# Mutations in a minibinder against a YtkA-like domain

The binder covered a surface formed by a helix, adjoining strands and several loops of a YtkA-like domain-containing protein from a Campylobacterales bacterium. All structures and changes in binding came from computation, not experiment.

Target: MFDKHYTIELKNVKELKLPAKYQNVYAKRSLQNPIELKDGNNSFSYSITQKDGNVVPTAQVDFLLTRPHTRVDDQLEQNVTLSNNLYVTKPMVIDKEGRYTLQLKVTIGKLIGYLETAAYLKK

Starting binder, 86 residues: MKFSEKYAELGVKLFDLAEHMDEKDAKNLLKMFIRMVMSDPNVSERSAKSLDELLEEVENSDEIDKDAILDIFEFLIFKLDSEAEQ

Helices 1, 3 and 4 of the binder supplied most contacts. Each candidate was made from, and compared with, the best design so far, called the working design.

## D67E and D71S

Binder D67 and D71 both formed salt bridges with target R29, and D71 also paired with R99 and touched P68. The predicted verdict was essentially unchanged binding, so the working design stayed. E67 kept its bridge, while S71 only rested against R99. The bridges from D71 seemed dispensable in this combination.

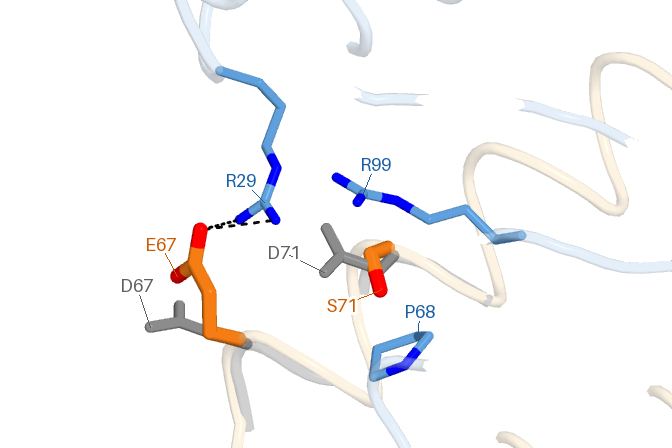
D67E and D71S near target R29, P68 and R99, with old side chains gray, new ones orange and target residues blue. These views use one predicted model apiece and draw its polar contacts as dashes; the text goes by what most predictions agree on, which may be fewer bonds.

## I72V and S82W

On helix 4, I72 lay against target H69, and S82 against target K122. In the modelled complex, the variant bound less favorably and was dropped. Both replacements kept their partners, leaving no clear explanation.

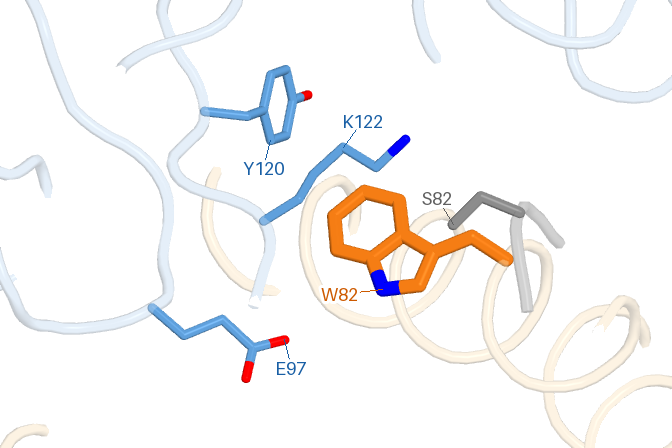
S82W beside target E97, Y120 and K122.

## E5D and F75M

Binder E5 paired with target K21, and F75 covered target E97, G98, R99 and Y120. These mutations sharply lowered predicted binding and were discarded. D5 had no steady partner, M75 lost E97, and binder D71 lost R99. Flexible methionine may have filled this site less well than a flat ring, though E5D could have contributed.

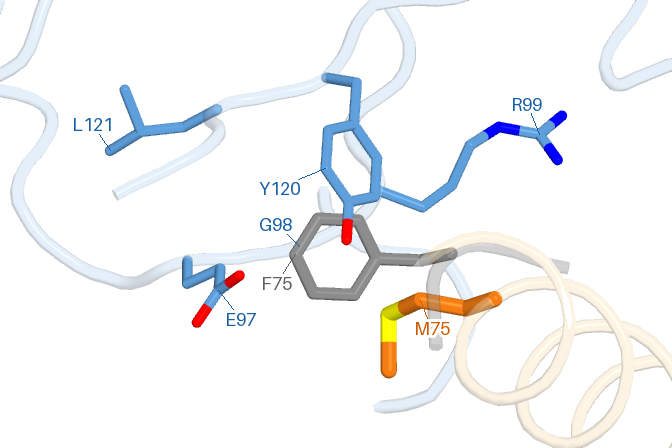
F75M with target E97, G98, R99 and Y120.

## D67H and F78M

Binder D67 engaged target R29, while F78 sat among target L16, L18, Y120 and K122. The working design was by far the better predicted binder and was retained. H67 made no lasting contact, and M78 reached only L18 and Y120. Losing a charge pair and reducing hydrophobic coverage were both plausible costs.

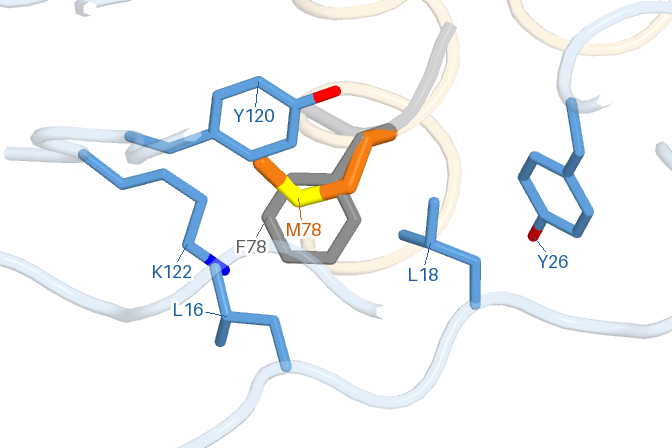
F78M among target L16, L18, Y120 and K122.

## S61E and I64E

In a binder loop, S61 hydrogen-bonded to the backbone of target H69, and I64 leaned on that residue. The mutations appeared to impair modelled binding and were rejected. E61 merely grazed H69 and T70, and E64 found no stable partner, suggesting that the glutamates loosened the hold on this target loop.

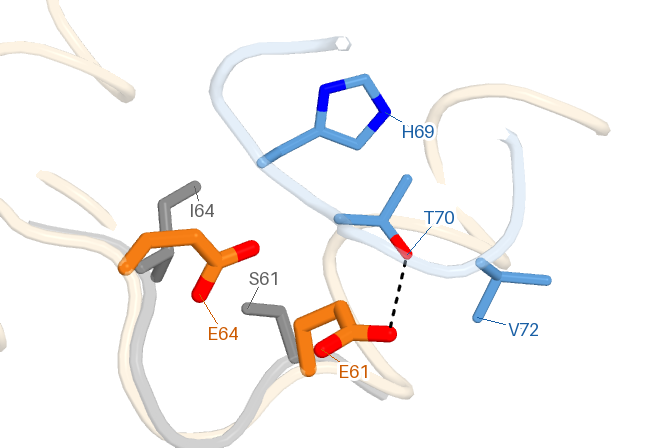
S61E and I64E near target H69, T70 and V72.

## E5Q and D67E

Binder E5 and D67 formed salt bridges with target K21 and R29, respectively. The modelled variant seemed no different as a binder and was not adopted. Q5 hydrogen-bonded to target Y22 instead, and E67 still paired with R29. Position 5 apparently needed no charge, and position 67 tolerated either acid.

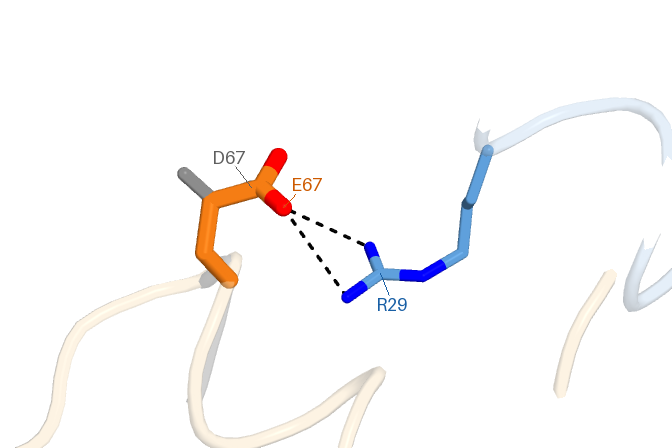
D67E beside target R29.

## F75L and S82A

Binder F75 covered the target patch around G98 and Y120, and S82 touched target K122. The predicted verdict was greatly reduced binding, and the candidate was discarded. The binder could not be placed reliably, so its contacts were unreadable. As with methionine, losing the ring at 75 was a likely cause, although S82A was not tested alone.

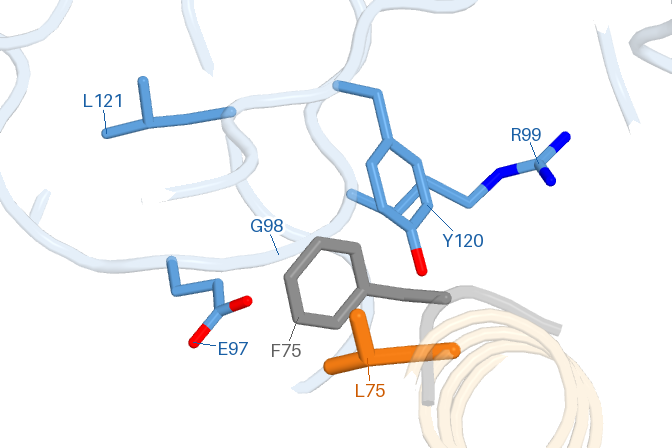
F75L with target E97, G98, R99 and Y120.

## L54Y and D81Y

L54 on helix 3 only brushed target H69, while D81 on helix 4 rested on target P19 and Y22. In the modelled complex, the variant bound more favorably and became the working design. Y54 lay against H69 and G98 and hydrogen-bonded to the R99 backbone, apparently filling unused space. Y81 kept P19 and Y22, whose rings probably suited an aromatic neighbor better than an acid. Neither mutation could be credited alone.

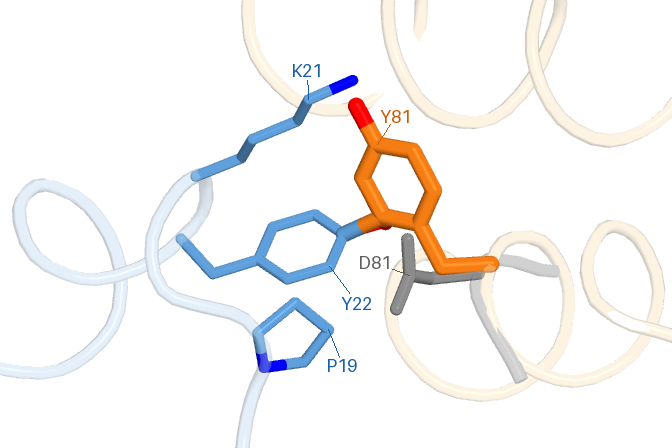
D81Y beside target P19, K21 and Y22.

## I72L and F78L

Binder I72 touched target H69, and F78 occupied the site around target L16, L18, Y120 and K122. These mutations lowered predicted binding considerably and were dropped. L72 kept H69, but L78 traded L18 and K122 for P19 and Y22, and helix 1 lost some contact with the target helix. Hydrophobicity alone seemed insufficient at 78.

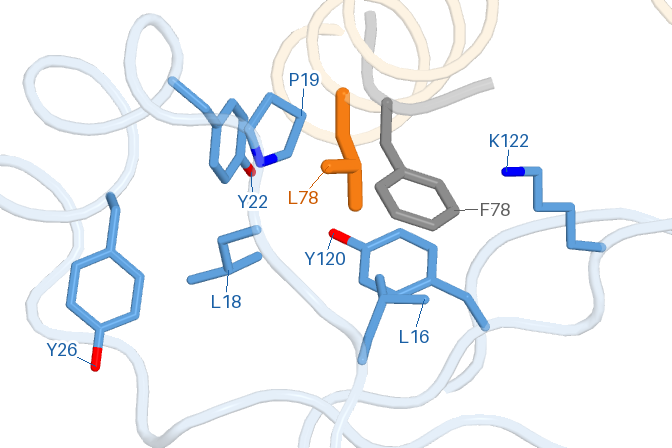
F78L among target L16, L18, P19, Y22 and Y120.

## E5D and F78R

Binder E5 had paired with target K21, and F78 contacted the target's L16, L18, Y120 and K122. The working design was the better predicted binder and stayed. D5 scarcely reached target Y22. R78 hydrogen-bonded to the L16 backbone and lay along L18, P34 and Y120. Its reach and hydrogen bond may have partly compensated for the missing ring.

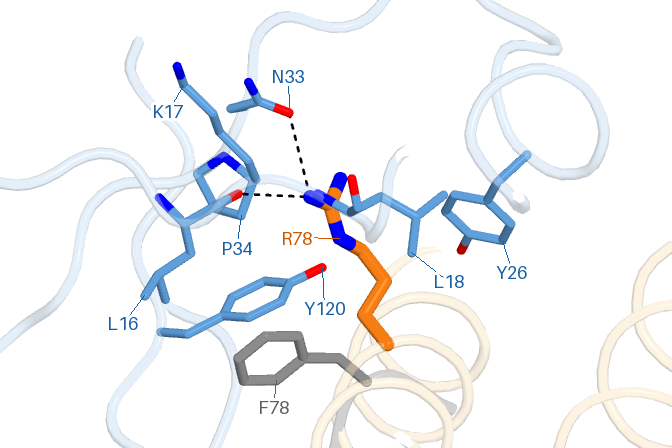
F78R near target L16, L18, P34 and Y120.

## E19G and F75L

Binder E19 paired with target K28, and F75 now touched target L121 as well as its earlier partners. The mutations appeared to impair modelled binding severely and were rejected. Again no dependable placement emerged. The recurrence implicated F75L, though glycine could also have destabilized helix 1.

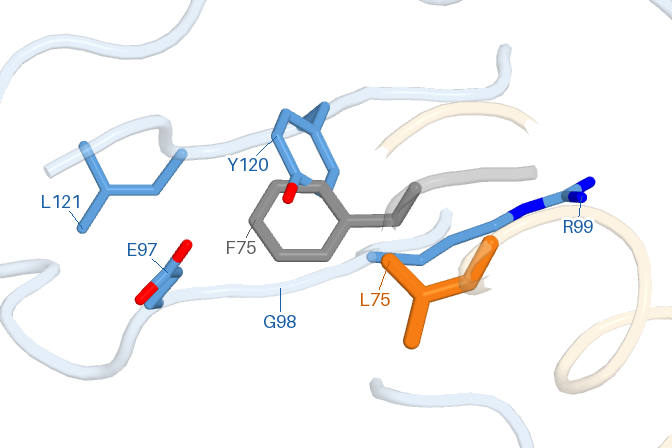
F75L with target G98, R99, Y120 and L121.

## V12M and E74Y

Binder V12 sat against target Y22 and V25, while E74 contacted V25 and Y26 and formed a salt bridge with R29. The modelled variant seemed a weaker binder and was set aside. M12 exchanged Y22 for R29, and Y74 touched Y26 and L31. The lost charge pair or the extra bulk against the target helix may have been responsible.

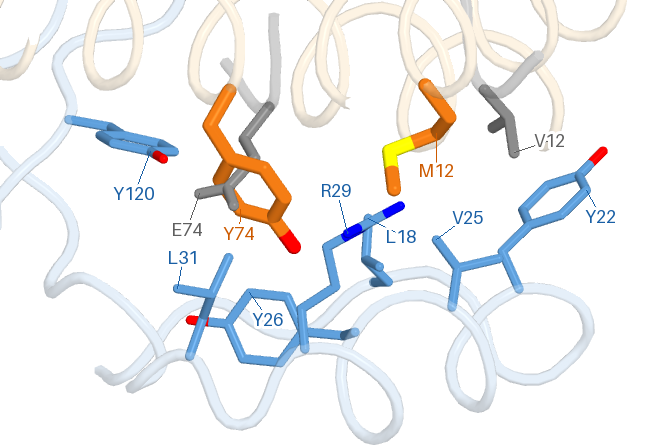
V12M and E74Y near target Y22, V25, Y26, R29 and L31.

## S61A and E74K

Binder S61 hydrogen-bonded to the target H69 backbone, and E74 paired with target R29. The predicted verdict was reduced binding, so the working design stayed. A61 lost the hydrogen bond. K74 still lay along the target helix but put a positive charge beside R29. Either change could have explained the decline.

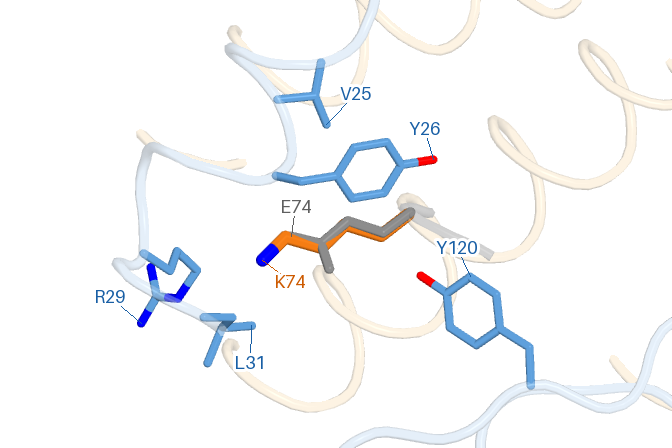
E74K beside target V25, Y26 and R29.

## R46N and S50V

On helix 3, R46 had no steady partner in the working design, and S50 hydrogen-bonded to target E97. In the modelled complex, the variant bound more favorably and became the working design, retaining Y54 and Y81. N46 now hydrogen-bonded to E97, while V50 rested against it. Together they probably added nonpolar contact without leaving the acid unpartnered.

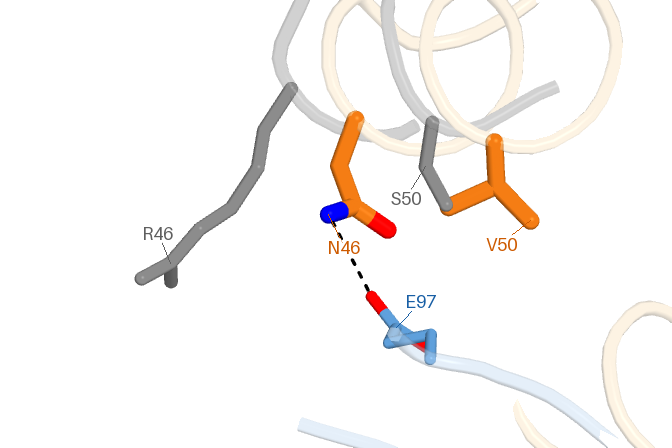
R46N and S50V beside target E97.

## E19F and F75Y

Binder E19 paired with target K28, and F75 covered target E97, G98, R99 and Y120. The mutations kept predicted binding about steady and were not carried forward. F19 leaned on target R29. Y75 preserved the ring's contacts and hydrogen-bonded to E97 and the L121 backbone, while binder N46 lost its bond to E97. Keeping an aromatic ring probably explained the tolerance.

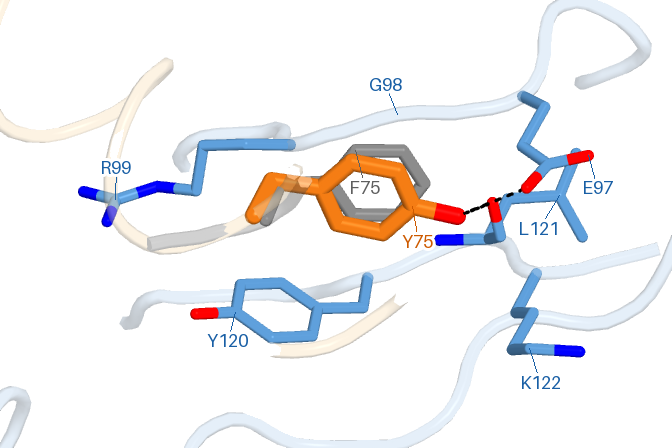
F75Y with target E97, G98, R99, Y120 and L121.

## D67E and F75E

Binder D67 engaged target R29, and F75 lay over target E97, G98, R99 and Y120. The working design was much the better predicted binder and was kept. The variant's position was too uncertain to assign contacts. Since D67E had been tolerated, the likely cause was F75E, which removed the ring and introduced an acid near E97.

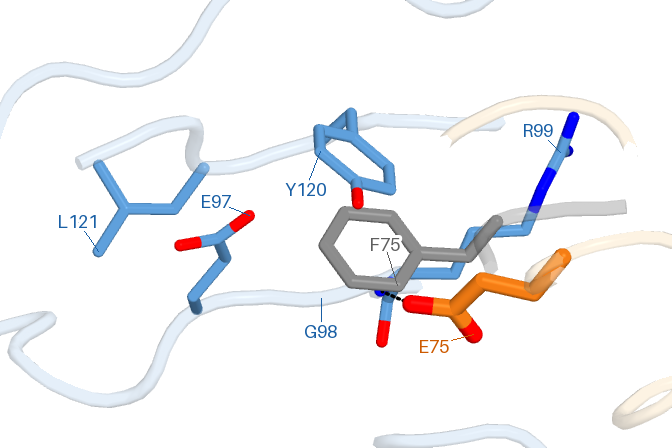
F75E with target E97, G98, R99 and Y120.

## E57D and D67K

Binder E57 formed salt bridges with target R67 and K96 and hydrogen-bonded to H69, while binder D67 paired with target R29. The mutations appeared to impair modelled binding greatly and were rejected. The shorter D57 kept H69 but lost its bridges. K67 left R29 and paired with target E116, close to the like-charged R99. Both changes plausibly spoiled the fit to this basic surface.

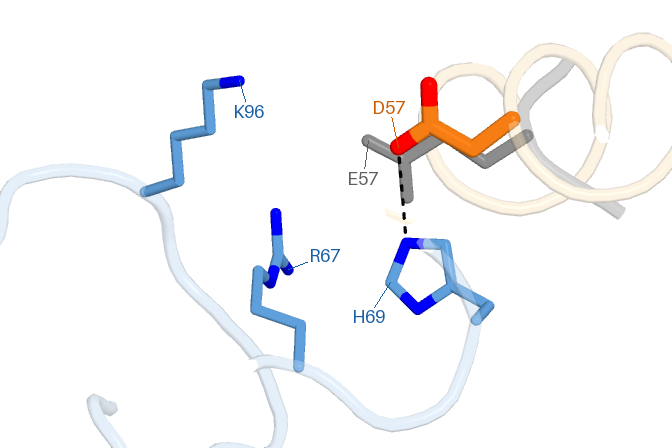
E57D near target R67, H69 and K96.

## The final design

The best design carried R46N, S50V, L54Y and D81Y. It was predicted to bind better than the starting design, through a confidently modelled interface.

Final binder: MKFSEKYAELGVKLFDLAEHMDEKDAKNLLKMFIRMVMSDPNVSENSAKVLDEYLEEVENSDEIDKDAILDIFEFLIFKLYSEAEQ

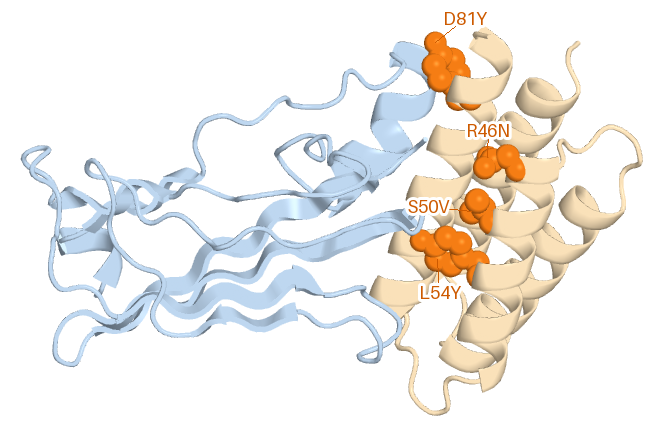
The final complex, with the target pale blue, the binder pale orange and side chains that differ from the start as orange spheres.

## What the target favored

Mutations came in pairs, so preferences at single positions remained inferences. Most consistently, the predictions favored aromatic rings on binder helix 4: phenylalanine or tyrosine at 75, over target G98, R99 and Y120, and phenylalanine at 78, against target L16, L18 and Y120. Every nonaromatic replacement tried at either position accompanied weaker predicted binding.

The predictions also favored acids facing the target's basic residues: aspartate or glutamate at binder position 67 and glutamate at 74 for R29, and glutamate at 57 for R67 and K96. Binder S61 and I64 seemed worth keeping near target H69, whereas the charges at binder positions 5, 19 and 71 appeared replaceable.

The predicted gains came from tyrosines at 54 and 81 together, and from asparagine at 46 with valine at 50 around target E97. The changes to avoid, by these predictions, were removing the ring at 75 or 78, putting lysine or another nonacidic residue at 67 or 74, and shortening the acid at 57.